The target is a DUF4286 family protein from Myxococcia.

Target sequence: MERGVMLVLSNATDASRLEEFNRWYDEIHVHEVLEVPGVVAATRYELDEDQMMPGDDGFGRRFLVVYELESEDLRSVRDAIRATSGQRSHSDLLELDPLPALAIFRRLGPRVEG

Starting binder: DKEKIKKVAKILLIALDNGENAQPAVRRLRKEYGLSDDDYKILAKVAYYYMMPGPSIEDIISQ

A model of the two together, with the target as the first chain:
Amino acid sequence: MERGVMLVLSNATDASRLEEFNRWYDEIHVHEVLEVPGVVAATRYELDEDQMMPGDDGFGRRFLVVYELESEDLRSVRDAIRATSGQRSHSDLLELDPLPALAIFRRLGPRVEG
Amino acid sequence: DKEKIKKVAKILLIALDNGENAQPAVRRLRKEYGLSDDDYKILAKVAYYYMMPGPSIEDIISQ
Repeated sequence: MERGVMLVLSNATDASRLEEFNRWYDEIHVHEVLEVPGVVAATRYELDEDQMMPGDDGFGRRFLVVYELESEDLRSVRDAIRATSGQRSHSDLLELDPLPALAIFRRLGPRVEG
Repeated sequence: DKEKIKKVAKILLIALDNGENAQPAVRRLRKEYGLSDDDYKILAKVAYYYMMPGPSIEDIISQ
């Protein structure tokens, strides 16, 4: 069993419509992605106002979603996400300049608690 | 106009197939070909739908 995460950093196109962007994301988009076999959970975050360094933020993006992945083969999850993307809703509220940043990370070990 | 963006989009797709990161690639091509803001938005859509396939490249360009 392979485990990992898919991180997606993104923006809304219109600051006056952030609530609408977040509602689409929270109520529709994440659930559509969760339907893909191997995508088992999703947690959304917003860039905090206080960062470790001035001017160092979310790389130009204010929103993060972390999808937890679990599969015999994470490549099959990636392929399934891509193969079904055309079936998911799209929103003009998703900013493409800068583009959403996507990365898949394979889990190295068990969660460490403090 | 549309012929220019079609040419640049093909160059972008080759760059992505060769493993260039999408954001630097679209910014480089904007600068190299002097793209307008509107053409740059089209190019960004091409890069996005390369990662997350949906509408065809032809459909994106003909908007």

All structures here were modeled, and every effect on binding is a prediction, not a measurement.

The Ala22→Val/Gln23→Asp/Arg30→Lys/Pro53→Phe form of the binder was predicted to grip the target less tightly than the starting design, our initial reference. Binder Gln23, in helix 2, had hydrogen-bonded to the backbone of target Leu99, while the binder's loop residue Pro53 had met target Arg82, Ser85 and Gly86. Disturbing either patch could have hurt, but the variant had no reliable pose to inspect.

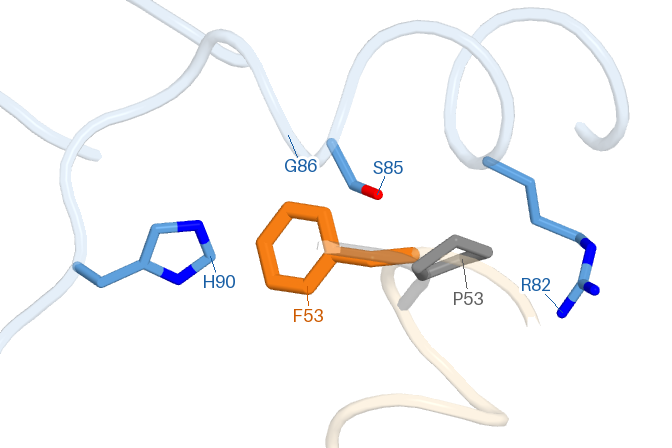
Pro53→Phe overlaid on the reference pose, with the old side chain gray, the new one orange, and target Arg82, Ser85, Gly86 and His90 blue. The close-ups each come from a single predicted structure, whose polar contacts are dashed; the discussion ignores those that don't recur across predictions.

The computed verdict on Tyr40→Val/Ala44→Gln/Ala47→Met/Pro53→Arg was greatly reduced binding. In binder helix 3, Tyr40 had hydrogen-bonded to target Asp97, and Ala44 had rested against target Leu96. Valine lacks tyrosine's hydroxyl, and the new arginine might repel target Arg82, though neither idea could be checked without a dependable model of the complex.

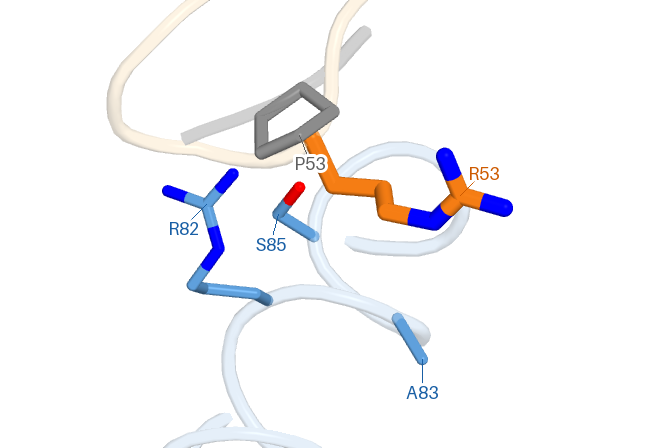
Pro53→Arg overlaid on the reference pose, near target Arg82, Ala83 and Ser85.

In the Ala44→Leu variant, the predicted bond with the target was far stronger than in the reference. Alanine had reached only target Leu96, whereas leucine also lay against Asp97 and Leu99. The longer nonpolar side chain probably filled space between the target's leucines, outweighing the loss of binder Tyr40's contacts with target Asp97. This design became the reference.

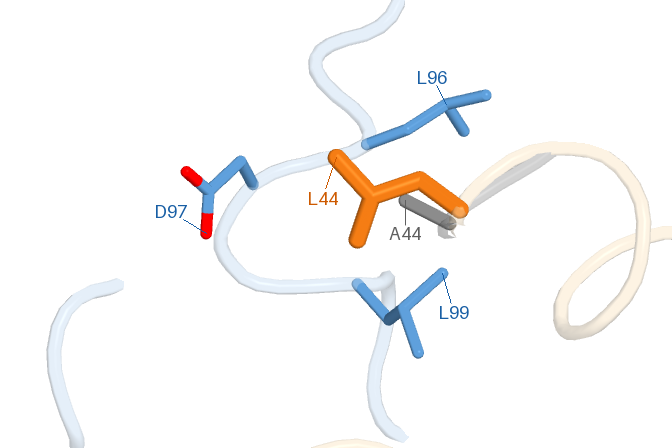
Ala44→Leu beside target Leu96, Asp97 and Leu99.

Against the target, Lys45→Met/Tyr49→Gln/Met52→Phe/Pro53→Ser made for a better predicted binder. In the binder's loop, Met52 had leaned on target Ser85, but Phe52 settled among the hydrophobic target residues Met6, Val33, Ile81 and Leu102, its backbone hydrogen-bonding to target Arg88. Binder Met45 packed against target His90 and Leu96, where lysine had only grazed Leu96. Binder Gln49 and Gly54 gained hydrogen bonds to target Ser85, while Ser53 gave up proline's firmer contacts. Burying the phenyl ring plausibly helped, although no change was isolated. All four were carried forward.

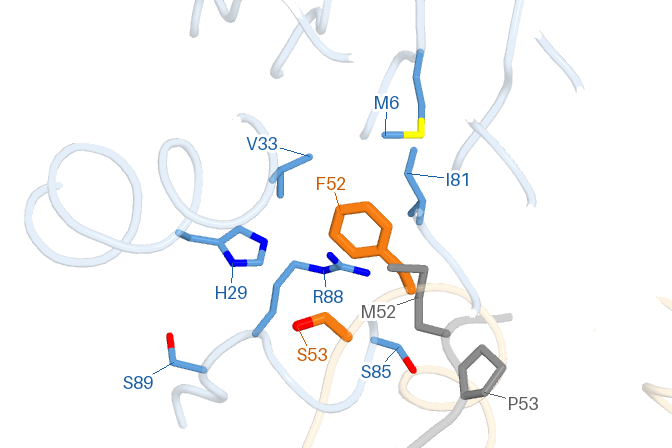
Met52→Phe/Pro53→Ser among target Met6, His29, Val33, Ile81, Ser85, Arg88 and Ser89.

In the predictions, Leu44→Ile/Ala47→Glu/Tyr50→Asn/Gly54→Ile appeared to compromise binding severely. Binder Leu44 and Ala47 had both touched target Leu99, Tyr50 had hydrogen-bonded to target Arg82, and Gly54 had paired backbones with target Ser85. No trustworthy pose emerged, but a charge beside a leucine and a branched residue in place of flexible glycine were both plausible liabilities.

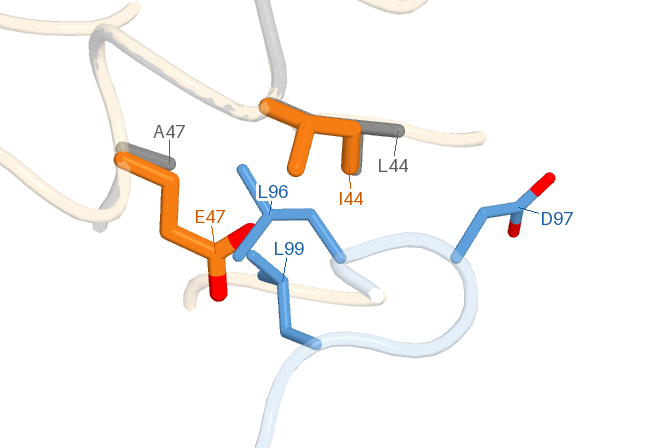
Leu44→Ile/Ala47→Glu overlaid on the reference pose, beside target Leu96, Asp97 and Leu99.

The Phe52→Arg form was expected to hold the target less tightly. Arginine formed hydrogen bonds to the backbone of target Ser85 and Arg88 but abandoned the hydrophobic cluster that phenylalanine had occupied. Binder Gln49 and Tyr50 also lost their hydrogen bonds to the target. The new polar contacts apparently could not replace a buried ring, and Phe52 stayed.

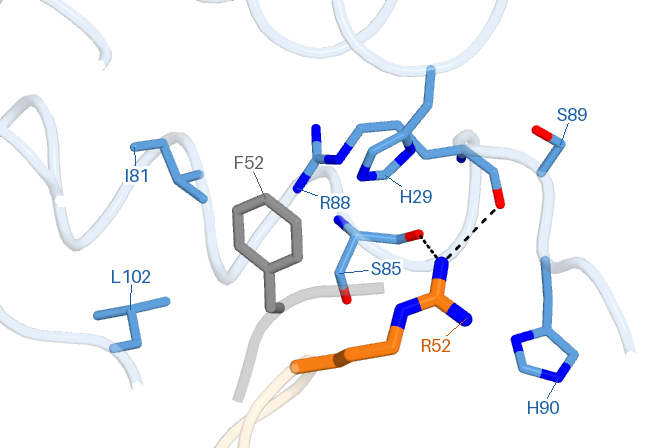
Phe52→Arg with target His29, Ile81, Ser85, Arg88 and Leu102.

The modeled verdict on Pro24→Ala/Asp38→Lys/Met51→Phe/Ser56→Pro was improved binding. At the end of binder helix 3, Met51 had only brushed target Arg82, whereas Phe51 packed against it, as aromatic rings often do with arginine. Binder Pro56 came into light contact with target Gly86, and binder positions 24 and 38 had no lasting contact before or after. Elsewhere, binder Lys41 gained a salt bridge to target Asp92, Tyr40 returned to target Asp97, and Ser53 hydrogen-bonded to the backbone of target Ser89, although Gln49 lost its side-chain bond to target Ser85. The credit could not be divided, and the whole set entered the reference.

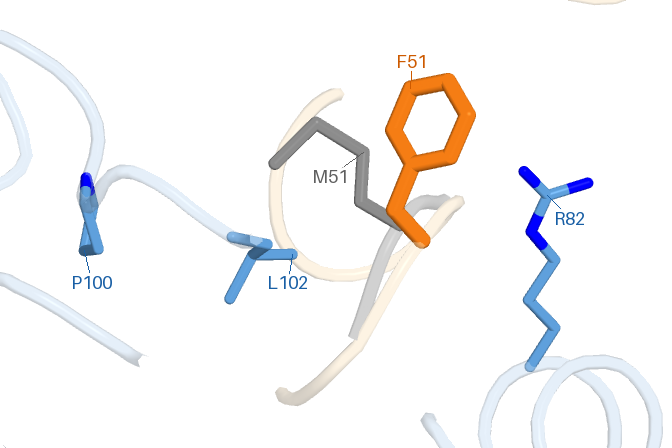
Met51→Phe near target Arg82, Pro100 and Leu102.

In the Gln23→Tyr/Leu44→Phe/Tyr48→Asp/Phe51→Asp variant, the computed bond with the target was far weaker than in the reference. Binder Tyr48 had covered target Leu94, Leu96, Leu99 and Pro100, with binder Gln23 and Leu44 sharing that patch. A small, charged aspartate seemed ill suited to such a greasy surface, and the ring against target Arg82 was gone too. The binder could not be placed with confidence, so the cause remained uncertain.

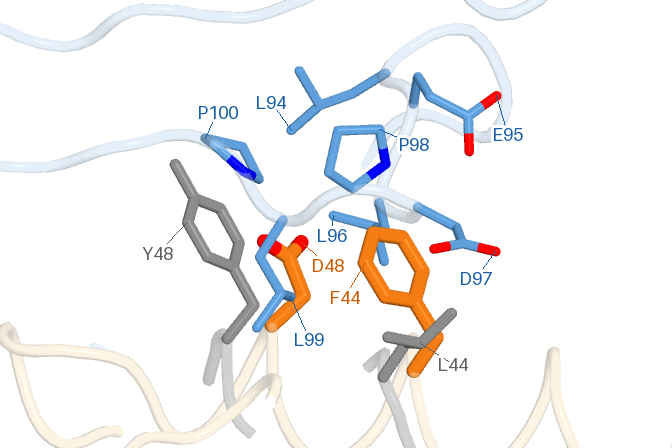
Tyr48→Asp/Leu44→Phe overlaid on the reference pose, along target Leu94 through Pro100.

Leu44→Phe/Ala47→Asp/Phe52→Tyr/Ser53→Ala made for a much worse binder in the models. Binder Phe44 kept leucine's partners, but Asp47 pressed a charge against target Leu99, which alanine had scarcely touched. Binder Tyr52 traded target Val33 for His29, and Ala53 lost serine's hydrogen bond to target Ser89. Placing polar groups in nonpolar surroundings may have been costly even though most packing survived.

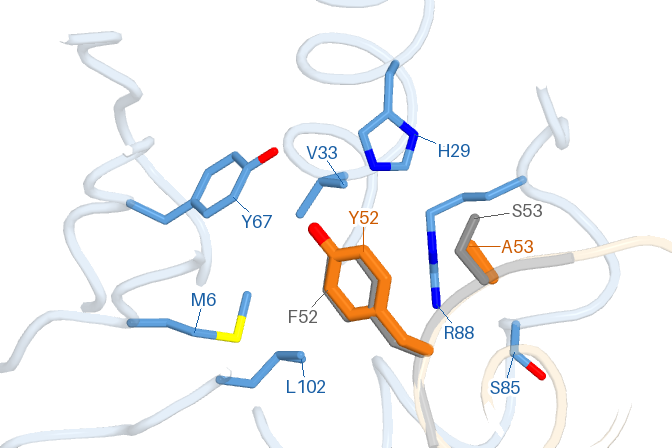
Phe52→Tyr/Ser53→Ala among target Met6, His29, Val33, Tyr67, Ser85, Arg88 and Leu102.

By computation, Tyr50→His appeared to be roughly neutral. In this reference, the helix 3 tyrosine only skimmed target Arg82 and Ser85, and histidine did likewise. There was presumably little to gain or lose by exchanging the rings, and Tyr50 was retained.

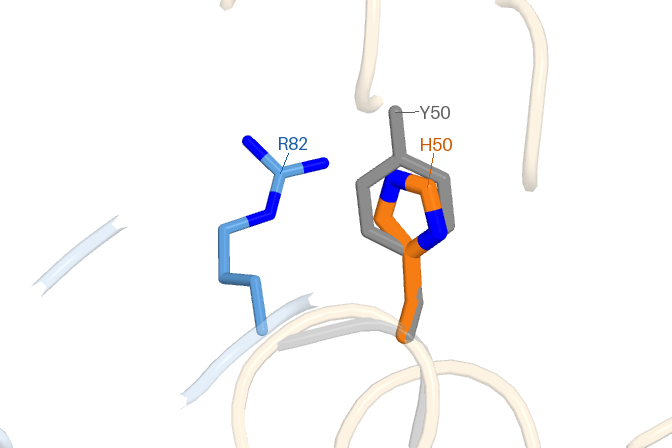
Tyr50→His beside target Arg82.

The Lys41→Arg/Met45→Ser/Gln49→Glu/Gly54→Asp form was predicted to grip far less tightly. The binder shifted, and its residue 41 switched salt-bridge partners from target Asp92 to Glu95. Binder Ser45 lacked methionine's packing against target His90 and Leu96, Glu49 and Asp54 lost the backbone hydrogen bonds to target Ser85, and Phe51 left target Arg82. The damage seemed to be spread along helix 3 and the loop.

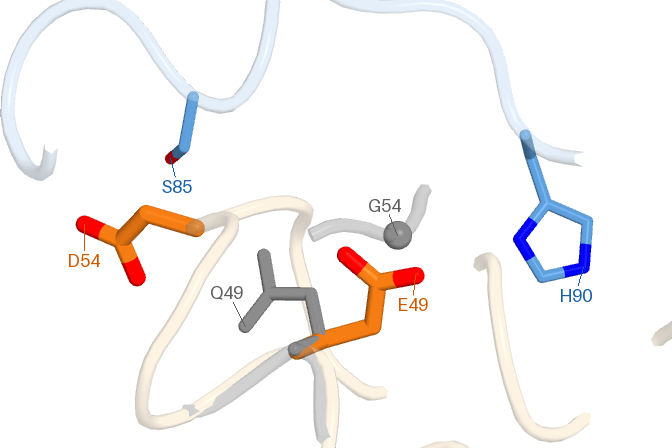
Gly54→Asp/Gln49→Glu near target Ser85 and His90, with the reference binder overlaid on the new pose.

For Lys41→Arg/Gln49→Glu/Tyr50→Ile/Phe52→Tyr, the predicted verdict was sharply reduced binding. Binder Arg41 again paired with target Glu95, Ile50 stayed peripheral, and Ser53 lost its bond to target Ser89. Yet binder Glu49 added hydrogen bonds to target Ser85 and Gly86, and Tyr52, while losing target Val33, reached Val8 and hydrogen-bonded to His29. These contacts did not readily explain so large a decline. Stripping water from a carboxylate and a hydroxyl may have cost more than the new bonds repaid.

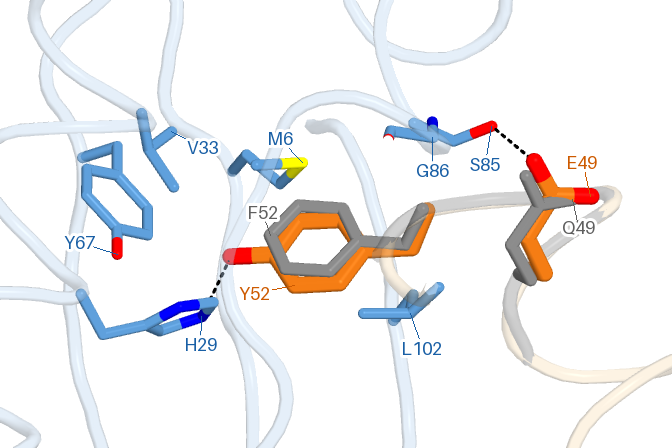
Phe52→Tyr/Gln49→Glu among target Met6, His29, Val33, Tyr67, Ser85, Gly86 and Leu102.

In the Asp39→Gly variant, modeled binding was about as strong as in the reference. Neither residue at this helix 3 position made persistent contact with the target. The salt bridge between binder Lys41 and target Asp92 disappeared, suggesting that it contributed little. The change was not kept.

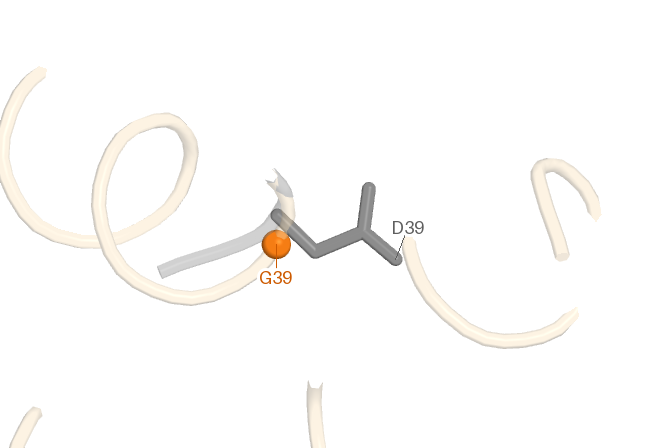
Asp39→Gly, with no target residue near enough to be drawn.

Against the target, Lys41→Glu/Leu44→Ala/Gly54→Ala/Pro56→Val made for a far poorer predicted binder. Glutamate put a negative charge where lysine had paired with target Asp92, and Ala44 removed the leucine that had spanned target Leu96, Asp97 and Leu99. The binder's loop also lost the glycine bonded to target Ser85. Undoing the earlier gain at position 44 probably contributed, but no reliable pose was available to confirm it.

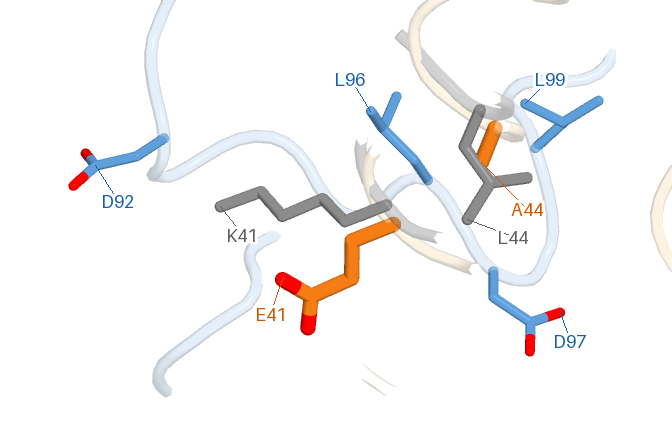
Leu44→Ala/Lys41→Glu with target Asp92, Leu96, Asp97 and Leu99.

In the calculations, Leu13→Lys appeared to leave binding essentially unchanged. Neither leucine nor lysine at this site in binder helix 1 engaged the target steadily, which likely explains why a new charge was tolerated. The reference kept Leu13.

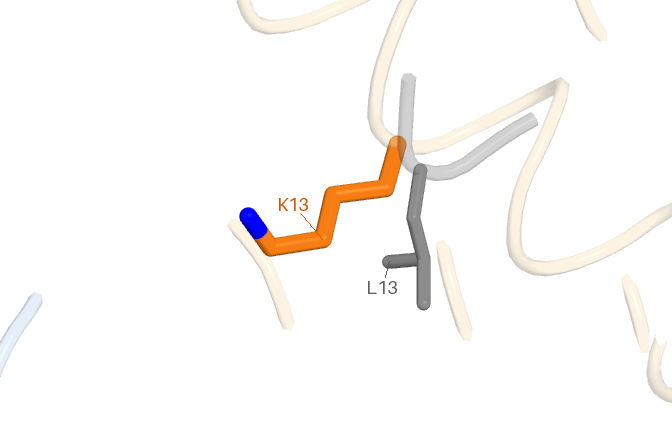
Leu13→Lys, with no target residue within drawing range.

The Leu44→Val/Ala47→Asn/Ser53→Thr/Gly54→Ala form was computed to hold the target much less tightly. Valine might not reach across target Leu96, Asp97 and Leu99 as leucine had, and asparagine brought polarity near that patch. Extra methyl groups at binder positions 53 and 54 might have disturbed their hydrogen bonds to target Ser89 and Ser85. With the pose unresolved, these remained conjectures.

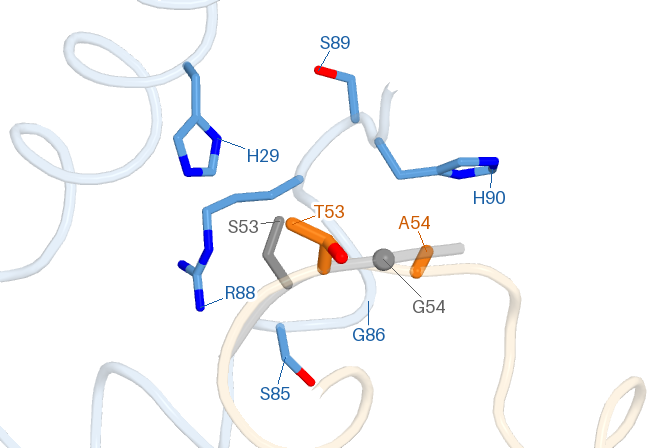
Gly54→Ala/Ser53→Thr with target His29, Ser85, Gly86, Arg88, Ser89 and His90.

The best design overall combined Ala44→Leu, Lys45→Met/Tyr49→Gln/Met52→Phe/Pro53→Ser and Pro24→Ala/Asp38→Lys/Met51→Phe/Ser56→Pro. It was predicted to bind far better than the starting design, and its interface was modeled with confidence.

Final binder: DKEKIKKVAKILLIALDNGENAQAAVRRLRKEYGLSDKDYKILLMVAYQYFFSGPPIEDIISQ

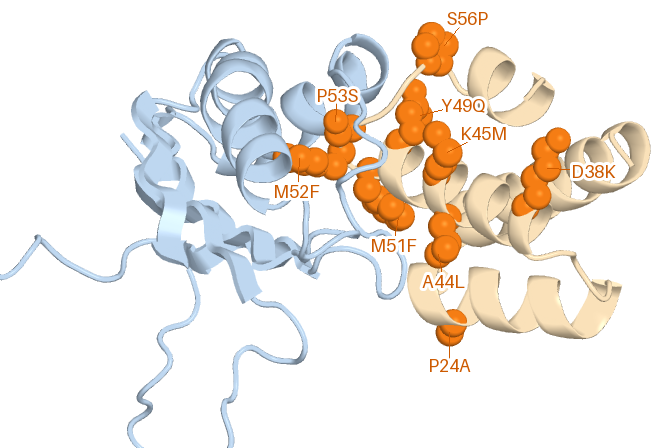
The final complex, with the target pale blue, the binder pale orange, and side chains that differ from the start shown as orange spheres.

The predictions favor a binder that covers two hydrophobic regions of this target. The first, target Leu94 through Pro100, takes nonpolar bulk from binder helix 3. Leucine at position 44 has the clearest support, since it helped as a lone change. Binder Met45 and Tyr48 extend the packing, and Gln23 supplies a hydrogen bond to the backbone of target Leu99. The second region, lined by target Met6, Val33, Ile81 and Leu102, favors phenylalanine at binder position 52. Arginine there weakened predicted binding, and tyrosine appeared only in much poorer designs, though always alongside other changes.

Around these anchors, the favored binder sets Phe51 against target Arg82, bonds the backbones of Gln49 and Gly54 to target Ser85, and offers the small hydroxyl side chain of Ser53 to target Ser89. Evidence for these positions comes from grouped changes, as does the advice to avoid replacing Gly54 or putting acidic residues at binder positions 47 through 49. The single changes tried at binder positions 13, 39 and 50 mattered little, and the salt bridge to target Asp92 seemed dispensable. Above all, the predictions favor keeping nonpolar contacts snug over trading them for extra hydrogen bonds.